Designing a minibinder against 4-oxalocrotonate tautomerase

The target is 4-oxalocrotonate tautomerase from Fulvimarina manganoxydans.

Target sequence: MPFIHVRYSGESLSVKAIEALRSTILDEMASTMHKVRDLTSVLIERVEGADWTVGGTIRMSAAHVEAIVTAGTNSEAEKAAFIAAVYGRLAELFGPNLSEATYVVVREVPSVSWGYGGRTQEARRLERDGAKA

Starting binder sequence: GDEIEALLRELEAALQRIERLEARLRPGEDEAVRRSARWVRWAFAAYRAAAEERPGMTPDQRRAFARSLRRLLRQMRALVRRIEEVLRNS

Modelled complex:
């Protein structure tokens, strides 16, 4: 159910590094964030980073992560664990040159405002709740 | 008494060791190591809080959470080795 987008610049990460990053995101979404693994969509892309700056200084290695989840489904502690885990993996893969001003964002979207398979998350919630009735 | 509780105890012990080793570093030096120490502290606090909120995890959730804890423990142990090397070479 969540969508996670990683953008990074600099040298291409190896296949093993990409697998490690993807595995971390999948595990954290399944464990602390309570998301369905089979519905977790992860996009990891390398971007040309000529204009990627921190504090006005061009960075040769940089990363940014946005994770979209349904609002009201995660606690503060769960989001903090996800943010810490993903940042920690990025720091391992990029080494000491990764700026601490590397953002991992949890974007919380109202259940009526996004979905998969052409249906809102709210419609799917109502279907699950109706099936229990 | 389960694996998650055992891992949380190991993480706490590793963090205490990191804090003792970090205290031996010279002020204003080794910023990368100090950043890593701050990060593991924040990560452990977050995982501990998340575990306390969900005592009824499914078997699959428990396995994924244990993997996350084992990953953090590996990272803490690697940080211990990095600090020990810094202290040995100073």
């Amino acid at each position: 159910m969540p969508f996670i987008h990683v953008r990074y610049s600099g040298e291409s990460l190896s296949v093993k590094a990409i697998e490690a990053l993807r595995s971390t995101i999948l595990d954290e979404m399944a464990s602390t964030m309570h998301k369905v693994r089979d519905l977790t969509s992860v996009l990891i892309e390398r971007v040309e980073g000529a204009d990627w700056t921190v504090g006005g200084t061009i960075r040769m290695s940089a990363a940014h992560v946005e994770a979209i989840v349904t609002a009201g489904t995660n606690s503060e502690a769960e989001k903090a664990a996800f943010i810490a885990a993903v940042y920690g993996r990025l720091a391992e893969l990029f080494g000491p040159n990764l700026s601490e001003a590397t953002y991992v964002v949890v974007r919380e979207v109202p259940s009526v405002s996004w979905g998969y398979g052409g249906r809102t998350q709210e419609a799917r919630r109502l279907e699950r709740d109706g099936a229990k009735a | 008494g389960d694996e998650i509780e055992a891992l949380l105890r190991e993480l706490e012990a590793a963090l205490q060791r990191i804090e003792r080793l970090e205290a031996r570093l010279r002020p204003g030096e080794d910023e990368a190591v100090r950043r890593s120490a701050r990060w593991v502290r924040w990560a452990f606090a977050a995982y501990r809080a998340a575990a306390e909120e969900r005592p009824g995890m499914t078997p699959d959730q428990r396995r994924a959470f244990a993997r996350s804890l084992r990953r953090l423990l590996r990272q803490m142990r690697a940080l211990v080795r990095r600090i020990e090397e810094v202290l040995r070479n100073s």

All structures and binding outcomes here are computer predictions, not measurements.

1. Binder Trp42, in helix 2, only grazes target Glu100. What happens with lysine in its place? Prediction: computed binding goes down, and the starting design remains the baseline. Lysine finds no steady partner, although binder Arg35 gains a salt bridge to Glu100. The tryptophan may support neighbouring side chains in a way its direct contacts do not reveal.

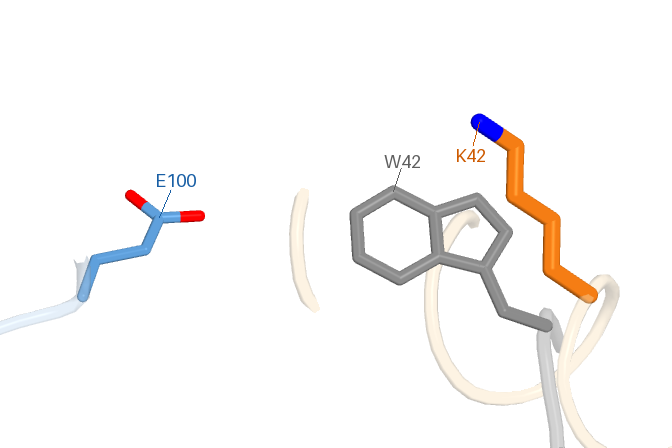
Lysine in place of binder Trp42 near target Glu100, with the old side chain gray, the new one orange and the target blue. The close-ups each come from a single predicted structure, whose polar contacts are dashed; some don't hold up in repeat predictions, and the text doesn't count them.

2. Binder Ala32, also in helix 2, brushes target Pro96. How does tryptophan fare there? Prediction: the change is expected to enhance affinity, and this candidate becomes the baseline. Trp32 packs against target Ala91, Gly95 and Pro96, while binder Arg35 gains a hydrogen bond to the backbone of target Leu98. The broad ring probably covers a nonpolar patch that alanine is too small to reach.

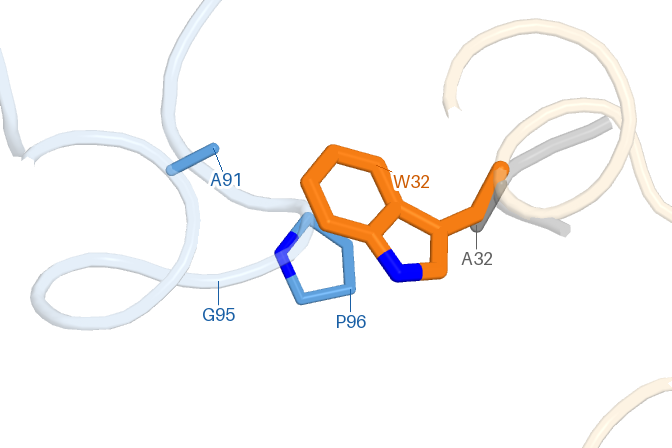
Tryptophan in place of binder Ala32, with target Ala91, Gly95 and Pro96.

3. Binder Arg54, in a loop, hydrogen-bonds to target His34 and pairs with Glu78; binder Gln75, in helix 3, hydrogen-bonds to target Glu92. What follows from lysine in place of Arg54 and histidine in place of Gln75? Prediction: computed binding falls sharply, so neither is kept. Both new residues still touch their partners, and the salt bridge survives, but both hydrogen bonds vanish. Either loss could be responsible.

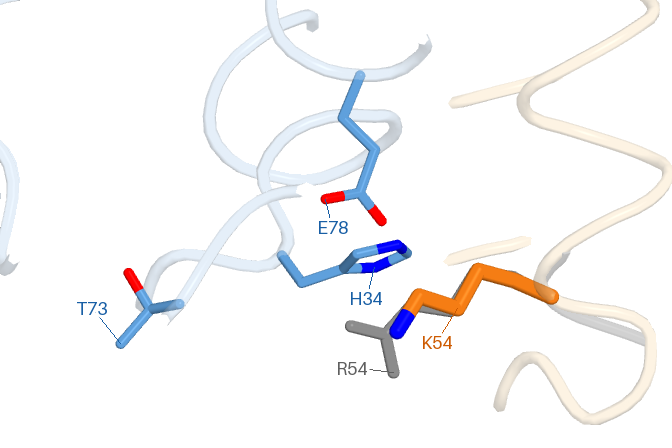
Lysine in place of binder Arg54, with target His34, Thr73 and Glu78.

4. Binder Ala43, in helix 2, makes slight contact with target Ala84. What does tryptophan do here? Prediction: the change is neutral, and the baseline stands. Trp43 packs on target Ala84, Ala85 and Gly88, but binder Trp32 loses its own packing. One nonpolar contact patch seems to be traded for another.

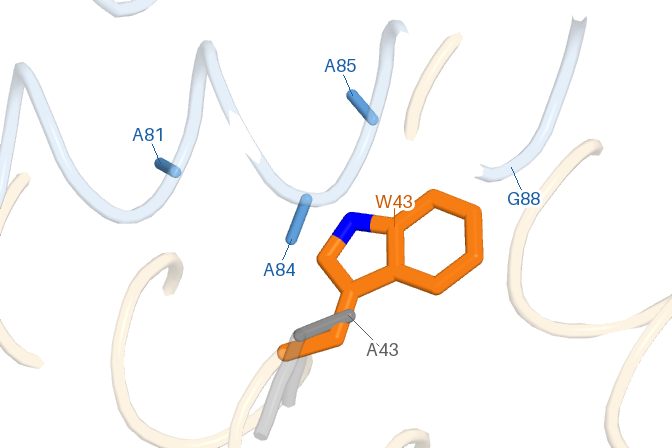
Tryptophan in place of binder Ala43, with target Ala81, Ala84, Ala85 and Gly88.

5. Binder Ala46, in helix 2, rests against target Ala80 and Ala81. What is the effect of isoleucine in its place? Prediction: it is strongly deleterious, and alanine stays. The complex can no longer be modelled with confidence, so there are no reliable new contacts to read. The helices likely approach too closely here to admit a bulky, branched side chain.

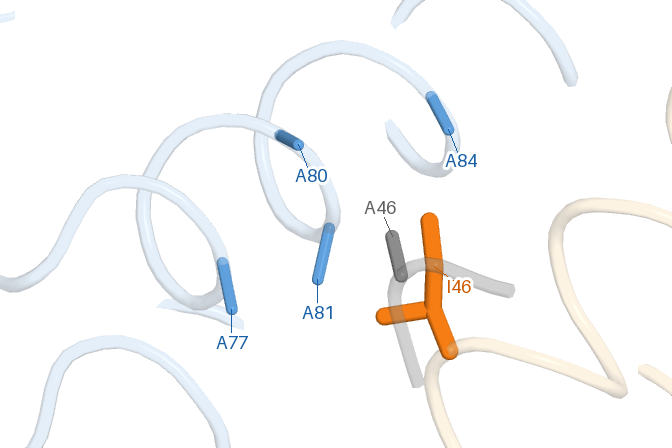
Isoleucine in place of binder Ala46, with target Ala77, Ala80, Ala81 and Ala84.

6. Binder Val40, in helix 2, has no steady contact with the target. What comes of alanine in its place? Prediction: computed binding goes up, and Ala40 joins the baseline. Alanine does not engage the target either, and the mixed gains and losses elsewhere do not explain the result. Alanine favors helices more than valine does, so the benefit may arise within the binder.

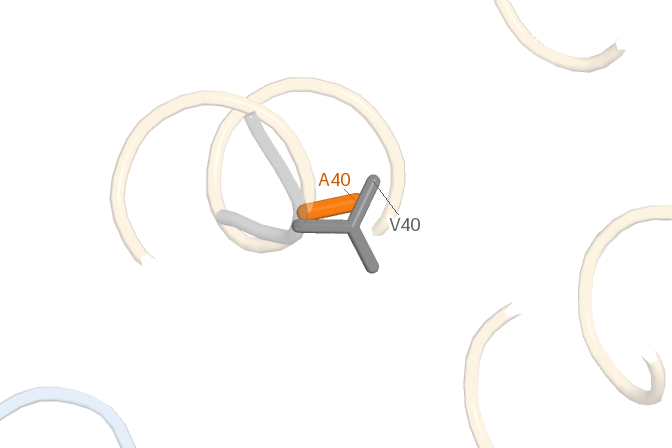
Alanine in place of binder Val40, with no target residue close enough to be drawn.

7. Binder Gln75 packs against target Glu92 and hydrogen-bonds to it. How does asparagine compare? Prediction: it is expected to reduce affinity, so glutamine remains. Asn75 hardly reaches Glu92. It carries the same amide on a chain one carbon shorter, which probably leaves it poorly placed for the bond.

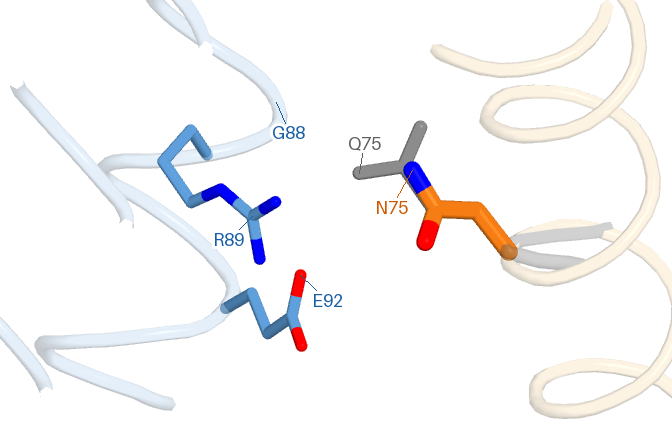
Asparagine in place of binder Gln75, with target Gly88, Arg89 and Glu92.

8. Binder Tyr47, in helix 2, hydrogen-bonds to target Glu28 and packs on Ala81. What if leucine takes its place? Prediction: the change is deleterious and is dropped. Leu47 keeps the packing on Ala81 but has no hydroxyl to offer Glu28. Nonpolar contact alone appears to do only part of tyrosine's job.

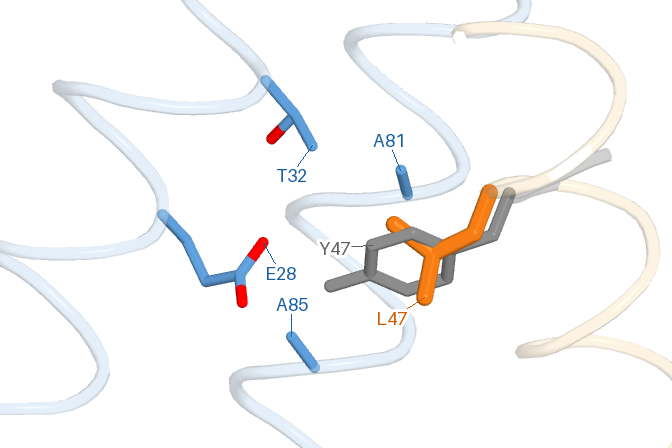
Leucine in place of binder Tyr47, with target Glu28, Thr32, Ala81 and Ala85.

9. In helix 3, binder Ala64 packs on target Ser31, and binder Phe65 lightly touches target Ser31 and Thr32. What do lysine in place of Ala64 and tryptophan in place of Phe65 do together? Prediction: the pair is beneficial, and both enter the baseline. Lys64 extends the packing to target Ala30. Trp65 packs on Ser31 and Thr32 and hydrogen-bonds to the Ser31 backbone, something phenylalanine, with no ring NH, cannot do. Either change, or both, may supply the gain.

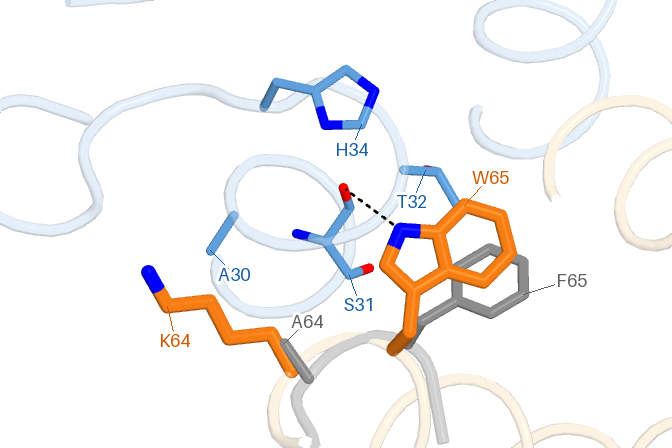
Lysine and tryptophan in place of binder Ala64 and Phe65, with target Ala30, Ser31, Thr32 and His34.

10. Binder Arg35, in helix 2, hydrogen-bonds to target Tyr87 and the Leu98 backbone and pairs with Glu100. Binder Tyr47 bonds to target Glu28 and packs on Thr32 and Ala81. How does a candidate fare with serine in place of Arg35 and tryptophan in place of Tyr47? Prediction: computed binding drops steeply, and the baseline holds. Ser35 makes only a hydrogen bond to Glu100, while Trp47 packs against Glu28 without bonding to it. Lost polar contacts are a plausible cause, but the two changes cannot be separated.

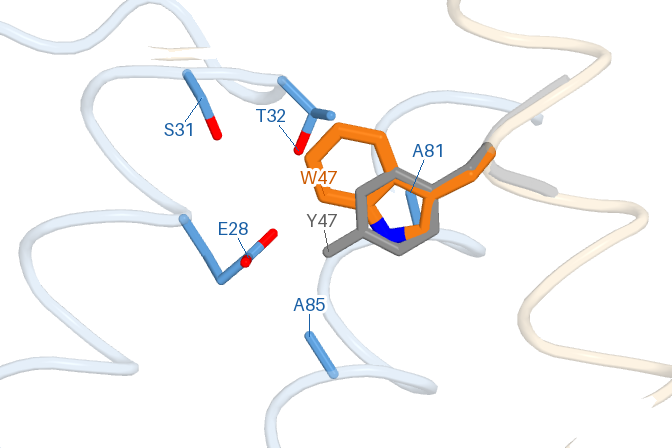
Tryptophan in place of binder Tyr47, with target Glu28, Ser31, Thr32, Ala81 and Ala85.

11. Binder Ser68, in helix 3, hydrogen-bonds to target Glu28 and Ser31. What results from alanine in its place? Prediction: the change is expected to reduce affinity, and serine is retained. Ala68 is left with only faint contact to either residue. Since the change removes just a hydroxyl, those hydrogen bonds are the likely source of serine's advantage.

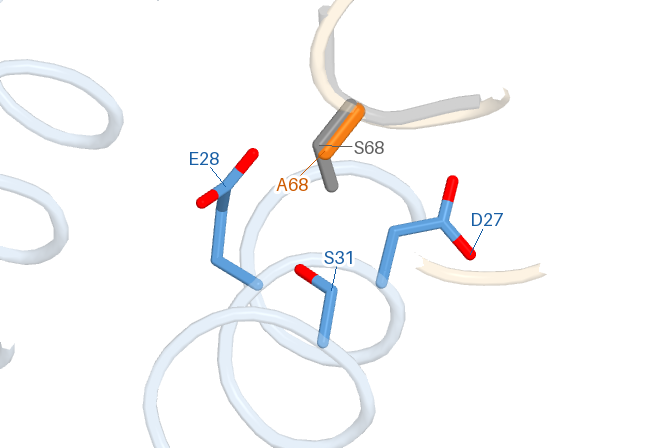
Alanine in place of binder Ser68, with target Asp27, Glu28 and Ser31.

12. Binder Ala49, in helix 2, skims target Ala77. What does aspartate do in its place? Prediction: computed binding is essentially unchanged, and the baseline keeps alanine. Asp49 touches Ala77 just as lightly. The position probably lies at the rim of the interface, where a charge can stay in water.

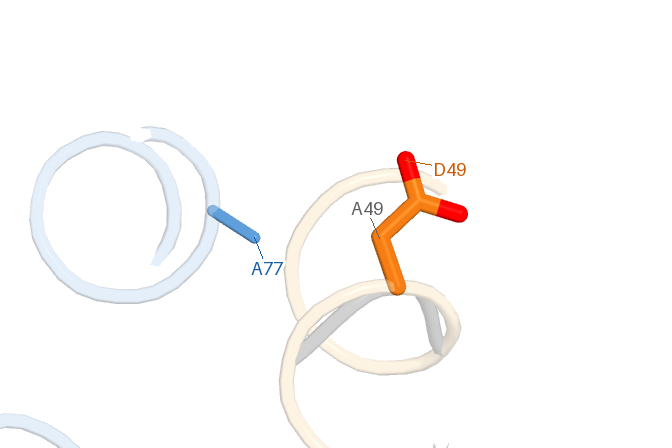
Aspartate in place of binder Ala49, with target Ala77.

13. Binder Gln75 holds a hydrogen bond to target Glu92. How does arginine in its place compare? Prediction: arginine is deleterious and is not adopted. It does form a salt bridge with Glu92, pack on Glu92 and target Gly88, and hydrogen-bond to the Gly88 backbone, so the contacts do not account for the decline. Perhaps a long, positive side chain is costly beside target Arg89, where a neutral amide of the right length is not.

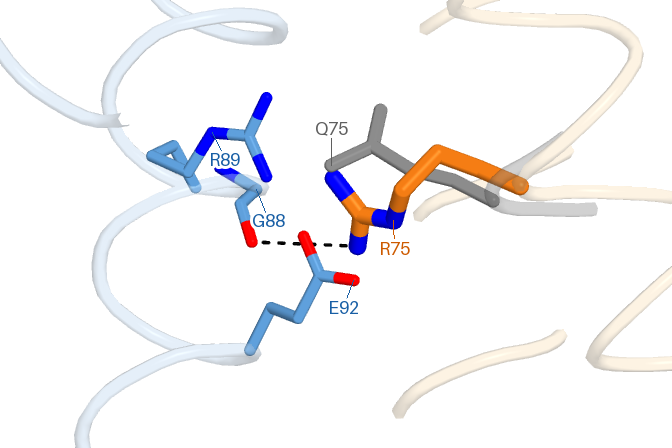
Arginine in place of binder Gln75, with target Gly88, Arg89 and Glu92.

14. Binder Tyr47 spans target Glu28, Thr32 and Ala81. What happens with asparagine in its place? Prediction: a large reduction in affinity is expected, so tyrosine stays. Asn47 loses the Glu28 bond and scarcely meets Thr32 or Ala81, and binder Trp65 and Ser68 lose their hydrogen bonds to target Ser31. Tyrosine seems to provide both reach and bulk, and may help position its neighbours.

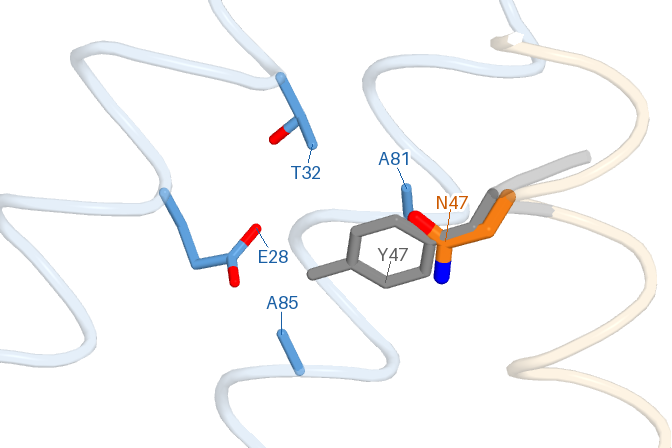
Asparagine in place of binder Tyr47, with target Glu28, Thr32, Ala81 and Ala85.

15. Binder Trp39, in helix 2, packs on target Tyr87 and Gly88 and hydrogen-bonds to the Ala84 backbone. What is the outcome with serine instead? Prediction: the change is strongly deleterious and is discarded. Ser39 retains only a glancing contact with Tyr87. Glycine leaves room on a helix surface for a flat ring, and serine is probably too small to fill it or reach the backbone.

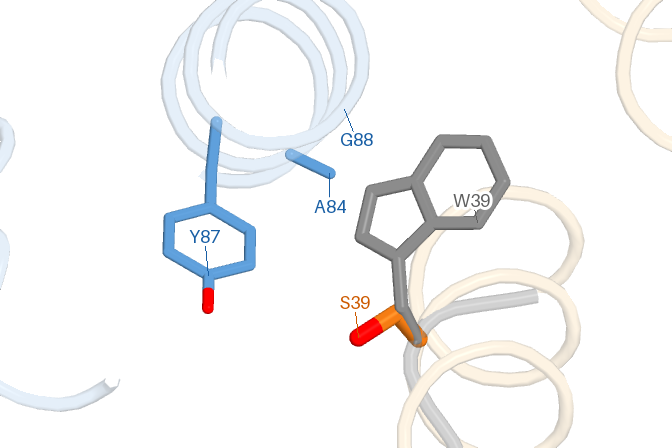
Serine in place of binder Trp39, with target Ala84, Tyr87 and Gly88.

16. In helix 2, binder Ala49 grazes target Ala77, and binder Glu53 hydrogen-bonds to target Ser75 while lying near the like-charged Glu78. What follows from valine in place of Ala49 and tyrosine in place of Glu53? Prediction: computed binding goes far down, and neither is carried forward. Val49 packs on Ala77, but Tyr53 has no steady target contact. The lost Ser75 bond is a suspect, given that position 49 tolerates aspartate, though valine could also contribute.

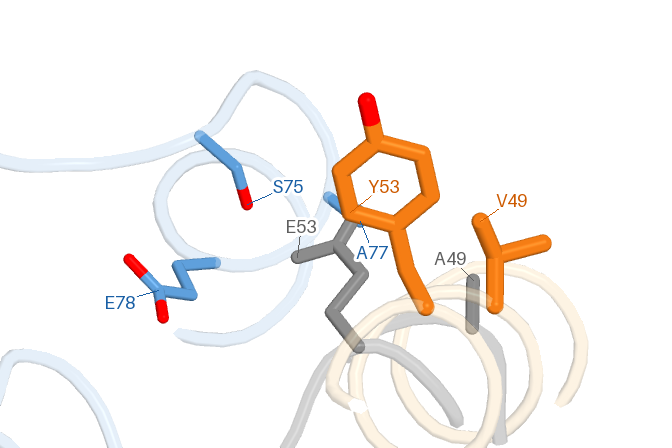
Valine and tyrosine in place of binder Ala49 and Glu53, with target Ser75, Ala77 and Glu78.

17. Binder Lys64 packs on target Ala30 and Ser31. What difference does leucine make in its place? Prediction: the change is neutral, and lysine remains in the baseline. Leu64 packs on the same residues, suggesting that this contact uses lysine's hydrocarbon stem and does not need its charge.

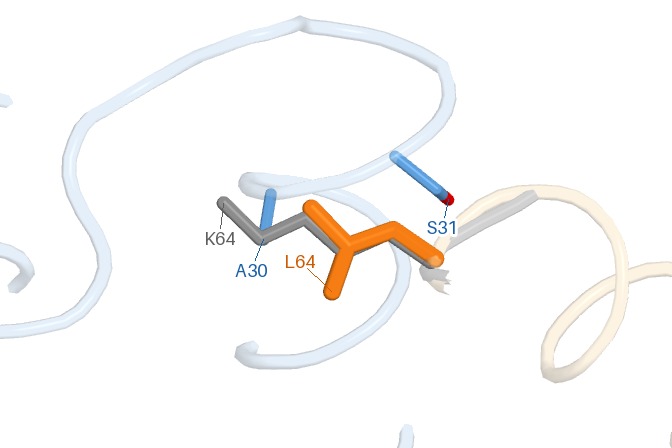
Leucine in place of binder Lys64, with target Ala30 and Ser31.

18. Binder Tyr47 bonds to target Glu28 and packs on Thr32 and Ala81, while binder Arg74, in helix 3, sits near the like-charged target Arg89. How does leucine in place of Tyr47 fare alongside serine in place of Arg74? Prediction: the pair is expected to reduce affinity and is set aside. Leu47 loses the bond and most of the packing, and Ser74 has no steady partner. Leucine alone is deleterious in an earlier baseline, so any relief of charge repulsion apparently fails to compensate.

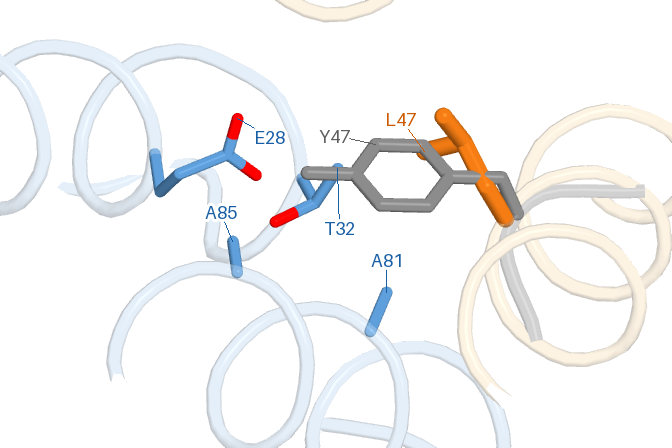
Leucine in place of binder Tyr47, with target Glu28, Thr32, Ala81 and Ala85.

19. Binder Arg35 bonds to target Tyr87 and the Leu98 backbone and forms a salt bridge with Glu100. What does glutamine do in its place? Prediction: computed binding stays about level, and arginine is kept. Gln35 only packs on Glu100, so arginine's polar contacts seem to add little net benefit, perhaps because water competes for them. This hints that Trp47 matters in candidate 10, although serine at position 35 is never tried alone.

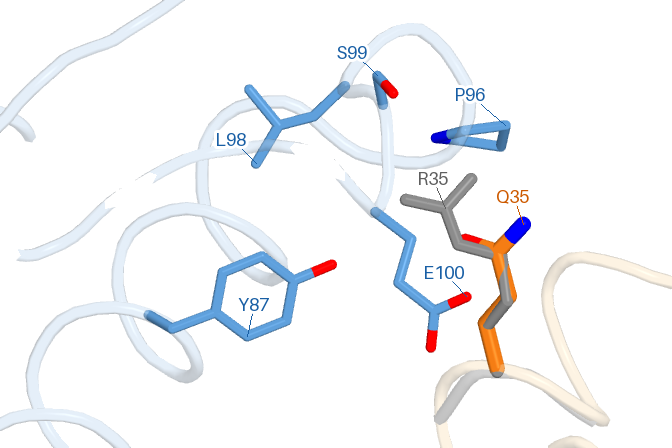
Glutamine in place of binder Arg35, with target Tyr87, Pro96, Leu98, Ser99 and Glu100.

The best design overall is candidate 9, which carries tryptophan in place of Ala32, alanine in place of Val40, lysine in place of Ala64 and tryptophan in place of Phe65. Its interface is modelled with confidence, and it is predicted to bind far better than the starting design.

Final binder sequence: GDEIEALLRELEAALQRIERLEARLRPGEDEWVRRSARWARWAFAAYRAAAEERPGMTPDQRRKWARSLRRLLRQMRALVRRIEEVLRNS

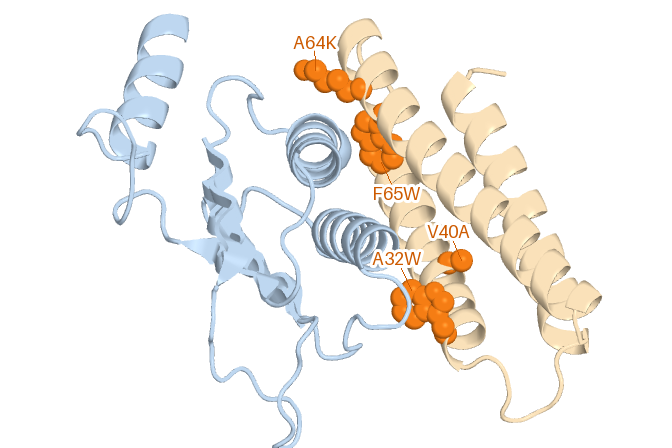
The whole final complex, with the target pale blue, the binder pale orange and the side chains that differ from the start as orange spheres.

For this target, the predictions favor aromatic side chains at particular places on binder helix 2: Trp32 over target Ala91, Gly95 and Pro96, Trp39 against target Tyr87 and Gly88, and Tyr47 reaching target Glu28 with its hydroxyl. Binder position 46, facing target Ala80 and Ala81, appears to need a small residue, and alanine is preferred to valine at position 40, away from the target.

On binder helix 3, they favor Ser68 bonding to target Glu28 and Ser31, and Gln75 bonding to target Glu92. Trp65 with lysine or leucine at position 64 suits the surface around target Ser31. Binder Glu53 and Arg54, which bond to target Ser75 and His34, look worth keeping, though each is changed only as part of a pair. Binder position 35 accepts glutamine, and position 49 aspartate.

The predictions argue against branched bulk at binder position 46, lysine at 42, shrinking Trp39, and giving up the hydroxyls of Tyr47 or Ser68. They also caution against judging by added contacts alone: tryptophan at 43 and arginine at 75 both touch more of the target without improving computed binding.